# Fitting a helical minibinder to a biotin carboxyl carrier protein

The surface this binder covers has two main parts: a set of β-strands lined with aliphatic and aromatic side chains, and a neighbouring helical stretch bearing leucines, methionines and a phenylalanine. Both belong to the biotin carboxyl carrier protein subunit of acetyl-CoA carboxylase from a Bacteroidota bacterium. Every structure and outcome here is a computed prediction, untested by experiment.

Target sequence: MADFIVKTGDNLTFEINNSEVENLDIIQNEDGSYNLIYENKSYHLDIINSEINDKTYTVSVNGKAIDLNIKDSLDQMLDKMGFSNNKKHSSGEIKSPMPGMVLHIDVEEGQEIEKGDTLLVLEAMKMENLIKAHANGVIKSVKVKEGEAVSKNQVLLVMG

Starting binder: DDEYREARRREVEEALEEARRRLSPEEYRAAEREFWSVFDEIIKLGGKILLYVALVAADMVAQ

Predicted complex (target, then binder):
Amino acid sequence: MADFIVKTGDNLTFEINNSEVENLDIIQNEDGSYNLIYENKSYHLDIINSEINDKTYTVSVNGKAIDLNIKDSLDQMLDKMGFSNNKKHSSGEIKSPMPGMVLHIDVEEGQEIEKGDTLLVLEAMKMENLIKAHANGVIKSVKVKEGEAVSKNQVLLVMG
Amino acid sequence: DDEYREARRREVEEALEEARRRLSPEEYRAAEREFWSVFDEIIKLGGKILLYVALVAADMVAQ
Repeated sequence: MADFIVKTGDNLTFEINNSEVENLDIIQNEDGSYNLIYENKSYHLDIINSEINDKTYTVSVNGKAIDLNIKDSLDQMLDKMGFSNNKKHSSGEIKSPMPGMVLHIDVEEGQEIEKGDTLLVLEAMKMENLIKAHANGVIKSVKVKEGEAVSKNQVLLVMG
Repeated sequence: DDEYREARRREVEEALEEARRRLSPEEYRAAEREFWSVFDEIIKLGGKILLYVALVAADMVAQ
């Protein structure tokens, strides 16, 4: 069993073992970036973004940004036993698909949600549009109010 | 980091609540030990995983 399963971009997946990591020569710089020596080469790394609950990260390596999804041993155990609810966490931000006005909010902070549940109703193009959950989860916060006008891609609520 | 540790602890606790419903008591006890053992390993490695993974990913793309 691999200790970590890593995905980068749409097409690259690879596995990492704990032993590959334990002996790394890493120095953290005063500005928070890192220098790492590996196989007689020096690398400069900077963590640009870290979403711990979604297991997604963006790291600059010698100036090139790399987007990562890292599954650790715990995530693999959850998947193996059929307990996986990564869908709960991977659908954190719920964004508006179009400009419109919030007619009604059907959920509250802390409410447990199942895939397919209606979260809120938008009025767009004189039609009601139901915004539904794409995954199971819990409502972390609601970012909008009833009657509020919203833009395309505006965050409406956050699930955890 | 305390925030990371808390987030991972919550994940373990939720998994164990589900496991209690699905598993026999003997199976549950084994799972509980394994989940917490894996939790401890992950917390110990910390940020080194992210940095190494980024390095390997960058090397693969550069080729």

The binder has 63 residues and three helices. Helices 1 and 2 mostly meet the target's helical stretch, while helix 3 lies across the strands. Each round mutates the running best, initially the starting binder, and is compared with it.

## Along helix 1

Round 1 makes R22H. The binder's R22 rests against target F83 and hydrogen-bonds to the backbone of target G82. The mutation is predicted to be neutral and is not kept. The histidine finds no lasting partner, which suggests that the arginine's contacts contribute little.

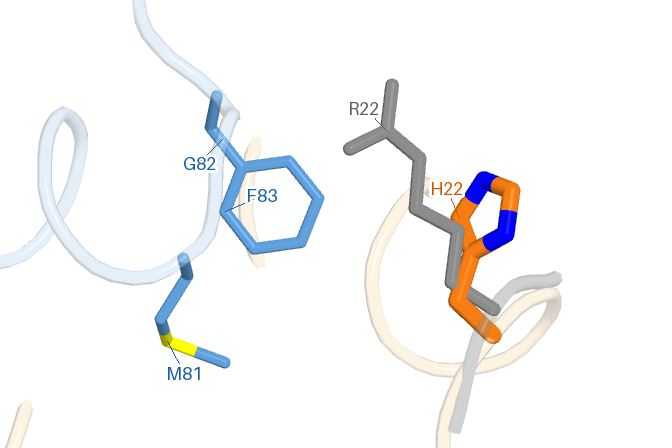
R22H beside target M81, G82 and F83, with the old side chain in gray, the new one in orange and target residues in blue. Each close-up shows one of several predicted models, with close polar atoms joined by dashes; the text follows the consensus of the predictions, so the two can differ.

Round 2 tries E14D, shortening a glutamate that has no consistent contact with the target. The variant scores about level with the running best and is set aside. Aspartate makes no lasting contact either, so the interface probably sees little difference.

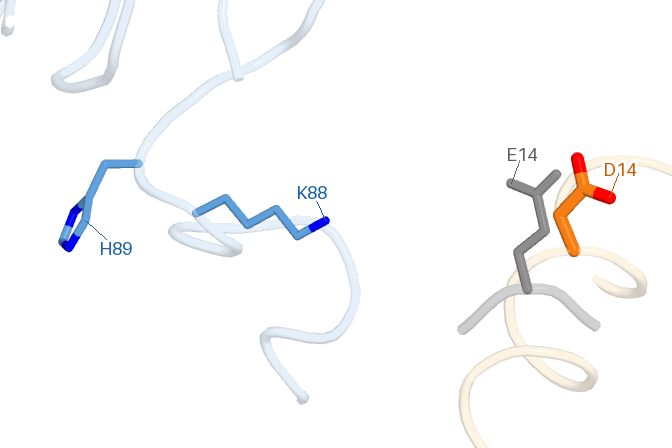
E14D, shown with target K88 and H89.

In round 3, R10E reverses the charge of a residue that only grazes target N53. The predicted effect is negligible, and the starting binder remains the running best. The glutamate does not engage the target, so charge here seems to matter little.

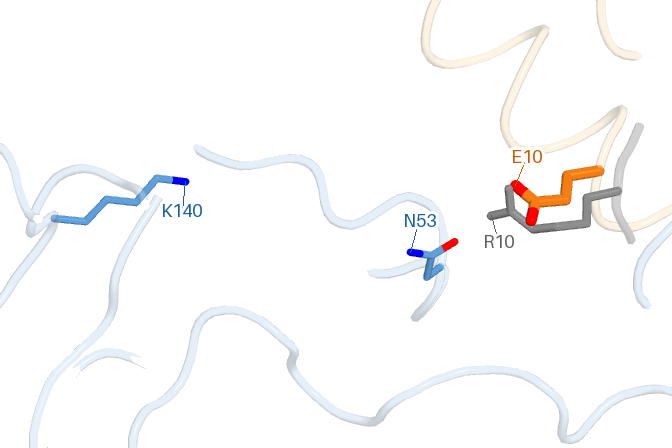
R10E, shown with target N53 and K140.

## Helix 3 and the strands

Round 4 introduces A54P/A57D. The binder's A54 sits against target V59, and its A57 against target F14. The pair is predicted to be deleterious and is dropped. The binder can no longer be placed reliably, so there are no new contacts to interpret. Proline may disrupt the helix, and aspartate may be costly to bury against an aromatic ring, but their effects cannot be separated.

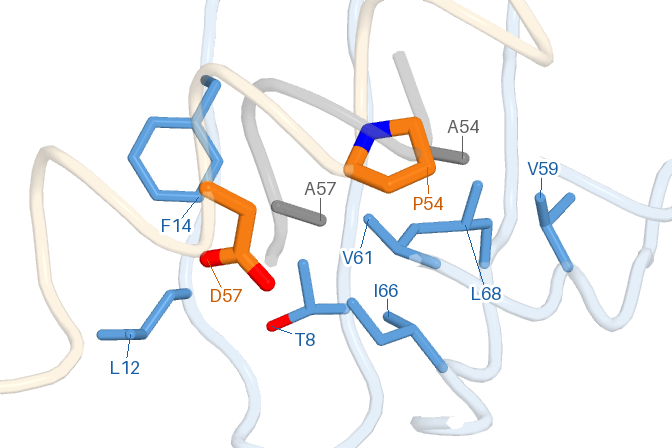
A54P/A57D among target residues including F14, V59, V61 and I66.

Round 5 makes D59I, replacing a helix 3 aspartate that has no regular partner on the target. The variant scores far above the starting binder and becomes the running best. The isoleucine nestles against target Y38, Y43 and L45. The likely reason is that a branched hydrocarbon can cover this nonpolar patch, whereas a carboxylate prefers to stay in water.

The binder also shifts on the target. Its L50 picks up target F4, I52 and K55, its E11 loses a salt bridge to target K55, and its L45 draws away from target F4 and N18.

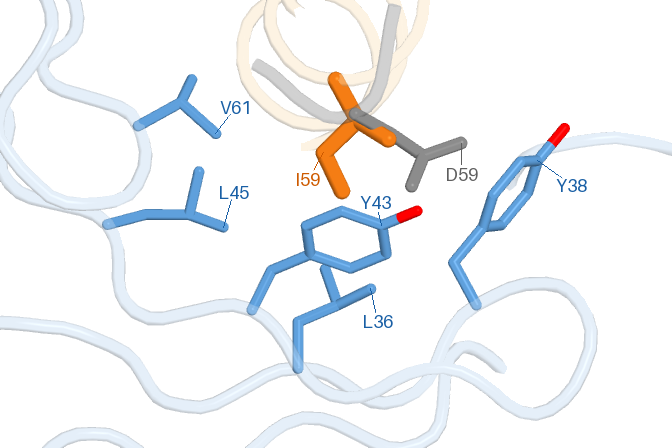
D59I with target L36, Y38, Y43 and L45, the old binder overlaid on the new pose.

Round 6 brings L51S/V61R. The binder's L51 touches target Y34 and I47, and its V61 touches target T8, F14 and I66. The predicted effect is positive, and both mutations carry forward. The serine only brushes target I47 and Y57, while binder L55 now reaches target I47. The arginine keeps the valine's partners and adds target L12, despite lying near the positive target K64. Its long aliphatic stem may stand in for valine while reaching farther, though neither mutation can be credited alone.

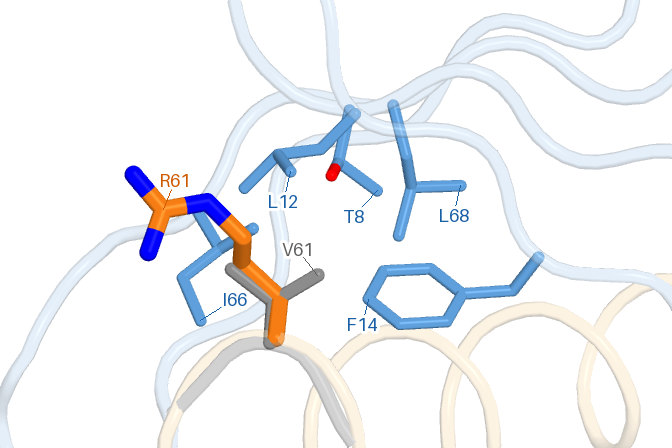
V61R with target T8, L12, F14 and I66.

## The target's loops

Round 7 tests A7H in helix 1, where the alanine makes only glancing contact with target N53. The mutation is predicted to be beneficial and joins the running best. Histidine lies against that loop residue and hydrogen-bonds to its backbone. A larger, polar side chain plausibly bridges a gap that a methyl group cannot.

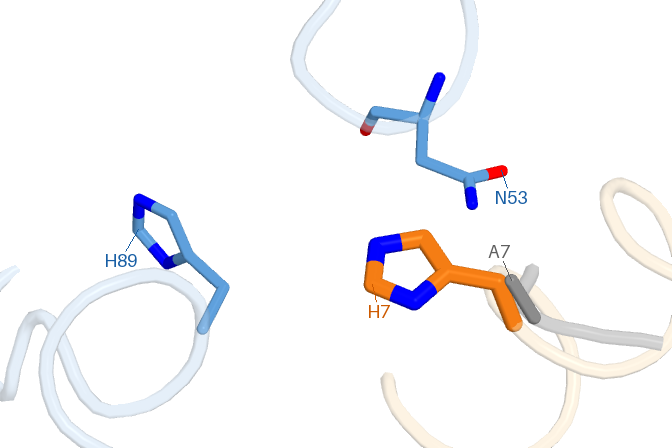
A7H with target N53 and H89.

Round 8 combines I42V/A62Y. The binder's I42, in helix 2, leans on the target loop residue D72, and its A62, in helix 3, on target V61. The pair is neither superior nor inferior by the score and is not adopted. Valine retains the contact with target D72, while tyrosine spreads over target Y43, V61, N62 and K64. Those added contacts bring no evident reward.

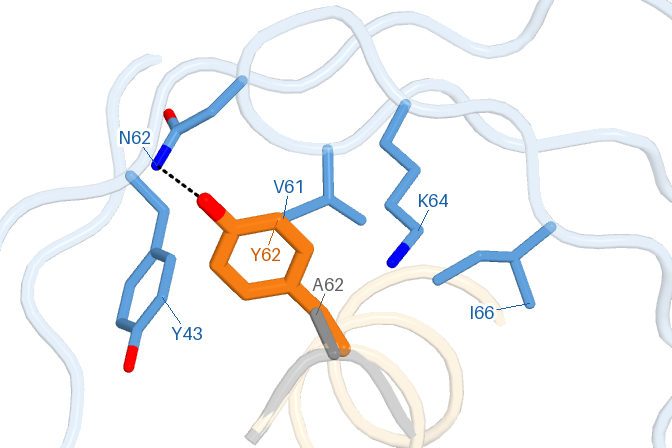
A62Y with target Y43, V61, N62 and K64.

## Across the strands and the helical stretch

Round 9 makes L45H/V53A. The binder's L45, in helix 2, skims target F4 and N18, while its V53, in helix 3, sits among target F4, I16, V21 and I70. This variant scores below the running best and is discarded. The histidine just reaches target N18, and the alanine keeps only target F4. Binder H7 also loses its hydrogen bond. An underfilled hydrophobic cluster is a plausible cause, although L45H may share the blame.

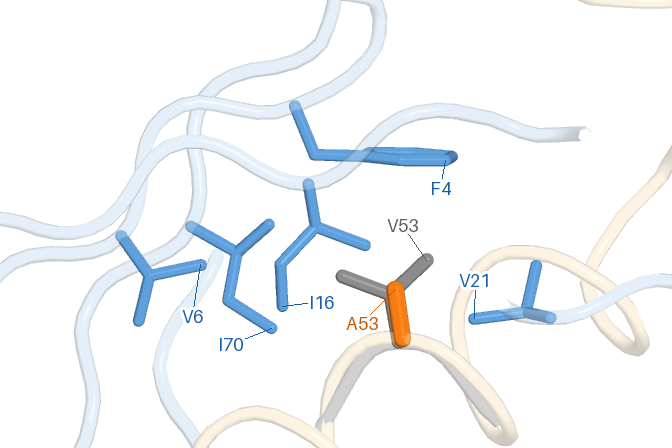
V53A with target F4, I16, V21 and I70.

Round 10 replaces two alanines through A15N/A58Q. The first, in helix 1, contacts target F83, and the second, in helix 3, contacts target V59. The predicted effect is negative, so both alanines stay. The asparagine meets target L78. The glutamine touches target L45, V59 and V61 and hydrogen-bonds to the target backbone at V59 and K64, while binder R61 and A62 each lose a contact. The new bonds may not repay the cost of moving amides out of water into greasy surroundings.

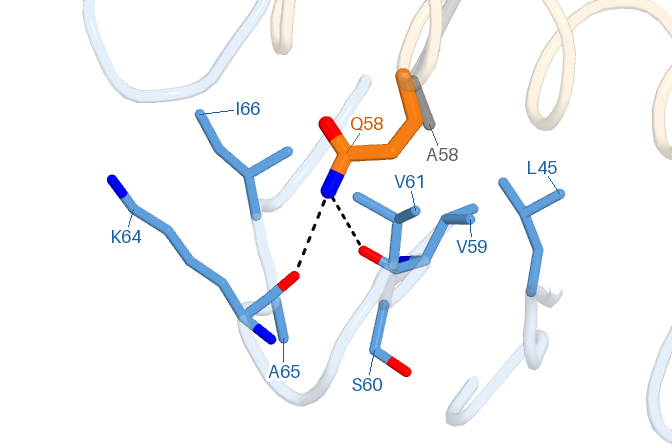
A58Q with target L45, V59, V61 and K64.

Round 11 tries A15W/L50Q, changing that same alanine beside target F83 and a helix 3 leucine that touches target F4, I52, K55, Y57 and I70. The combination is predicted to be neutral, leaving the running best unchanged. Tryptophan covers target L78, M81 and F83 and hydrogen-bonds to the backbone of M81. Glutamine retains only target K55 and Y57, with a hydrogen bond to the latter. A gain at one site could be offsetting a loss at the other, or both could be minor.

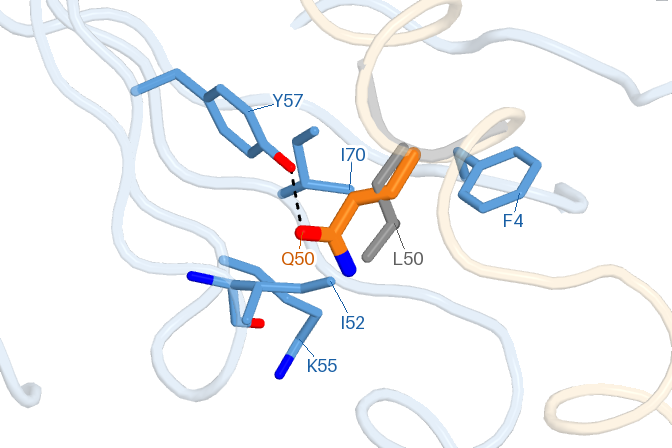
L50Q with target F4, I52, K55, Y57 and I70.

Round 12 introduces E18A/I42E. The binder's E18, in helix 1, lies against target F83, and its I42 against target D72. The result is far inferior by the score and is rejected. The alanine hardly reaches target F83. The new glutamate hydrogen-bonds to target S73 but presses its negative charge close to target D72. Repulsion is a likely explanation, though the weakened contact with target F83 may contribute.

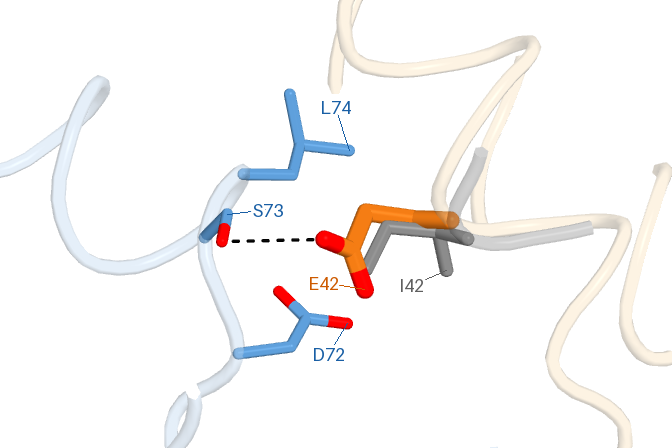
I42E with target D72, S73 and L74.

## Beside the target's charged residues

Round 13 makes R10M. In the running best, this helix 1 arginine lies near another positive charge, target K140. The variant scores about the same and is not retained. Methionine removes the like-charge pairing but forms no persistent contact. Together with R10E, this points to a tolerant position.

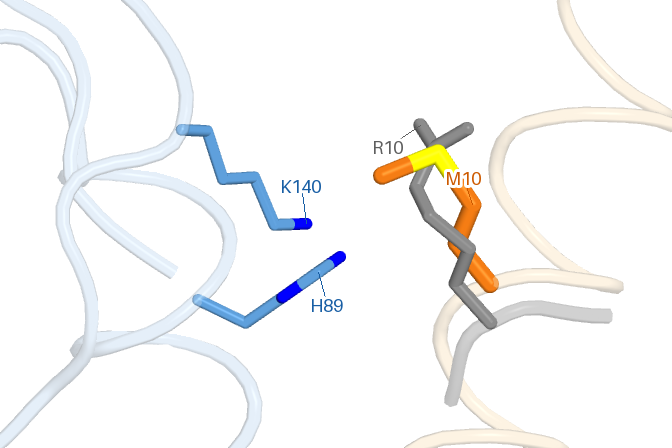
R10M, shown with target H89 and K140.

Round 14 tests I42V alone, trimming the isoleucine that touches target D72. The predicted effect is again negligible, and isoleucine stays. Valine makes the same contact, so the extra carbon appears dispensable. This fits the idea that charge matters more here than a small change in size.

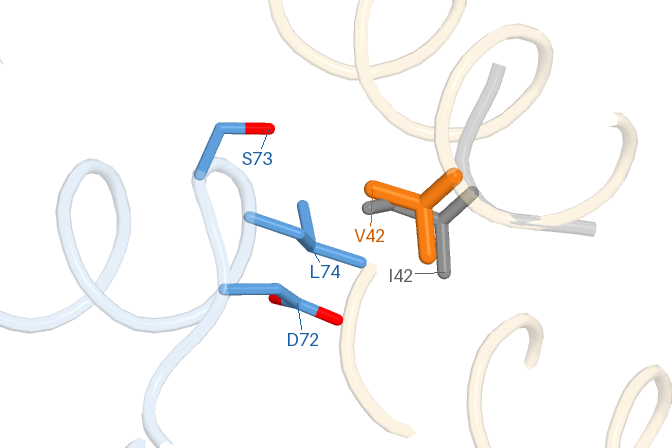
I42V with target D72, S73 and L74.

## Nonpolar contacts of helices 3 and 1

Round 15 makes V56L at a helix 3 position touching target I16, L24 and Y38. The variant scores on a par with the running best, which stands. Leucine keeps those partners and adds target E20, but binder Y52 loses target L24, and binder V53 loses target I16 and V21. The larger side chain seems to redistribute packing without improving it.

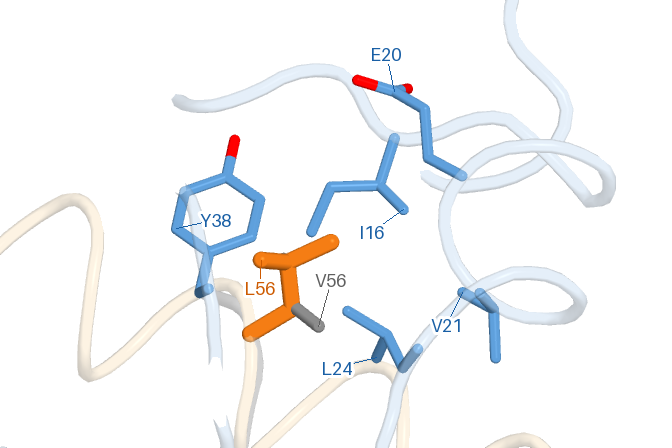
V56L with target I16, E20, L24 and Y38.

Round 16 applies E3D/A19I to helix 1. The binder's E3 grazes target N53, and its A19 grazes target M81 and F83. The pair is predicted to be neutral and is not carried forward. Both replacements touch the same partners just as lightly, which probably explains the lack of change.

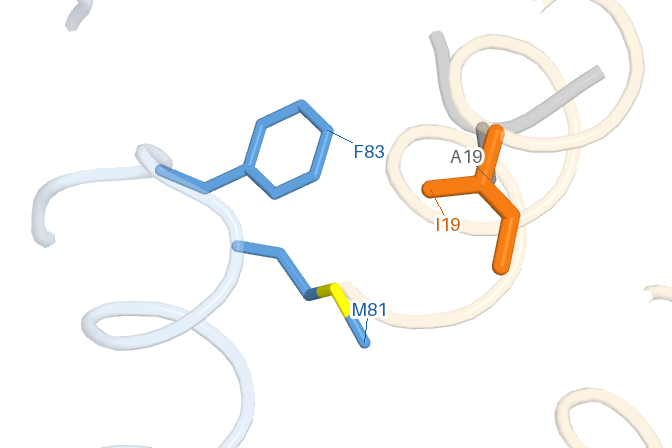
A19I with target M81 and F83.

## What this surface wants from a binder

The best design overall comes from round 7 and carries A7H/L51S/D59I/V61R. It scores far above the starting binder, and its interface is predicted with confidence.

Final binder: DDEYREHRRREVEEALEEARRRLSPEEYRAAEREFWSVFDEIIKLGGKILSYVALVAAIMRAQ

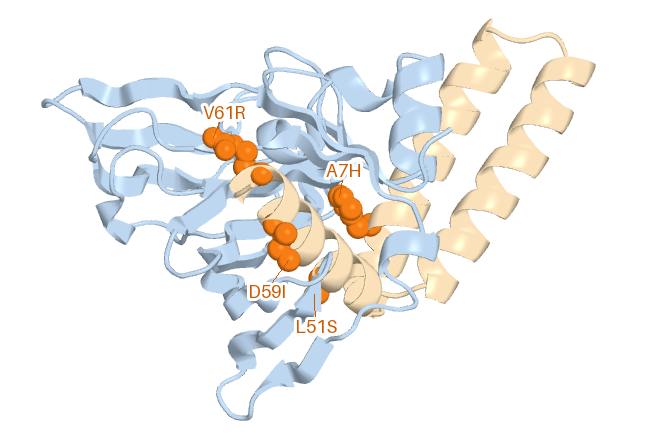
The final complex, with the target in pale blue, the binder in pale orange and the side chains of A7H/L51S/D59I/V61R as orange spheres.

The predictions favor a largely hydrophobic helix 3 across the target's strands. The clearest preference is at binder position 59, for isoleucine over aspartate against target L36, Y38, Y43 and L45. Binder L50, V53, L55 and V56 supply much of the remaining nonpolar face. Binder position 61 accommodates arginine, which touches target L12, F14 and I66 and, in the final model, forms a salt bridge with target D10. Its predicted benefit is seen only together with L51S.

Elsewhere, the predictions favor histidine at binder position 7, within hydrogen-bonding reach of the backbone of target N53. Binder position 42 accepts either isoleucine or valine. In the model, binder F35 and V38 cover target L74 and M77, and binder R8 pairs with target D72 and D75, although no round tests these three binder residues.

The cautions all come from paired mutations and are therefore tentative. The predictions argue against proline or aspartate in the contact face of helix 3, against shrinking binder V53, against amides replacing binder A15 and A58 together, and most strongly against an acid beside target D72 combined with the loss of binder E18. Extra contacts alone are not enough: the favored designs match nonpolar side chains to nonpolar patches while keeping most of the surrounding packing intact.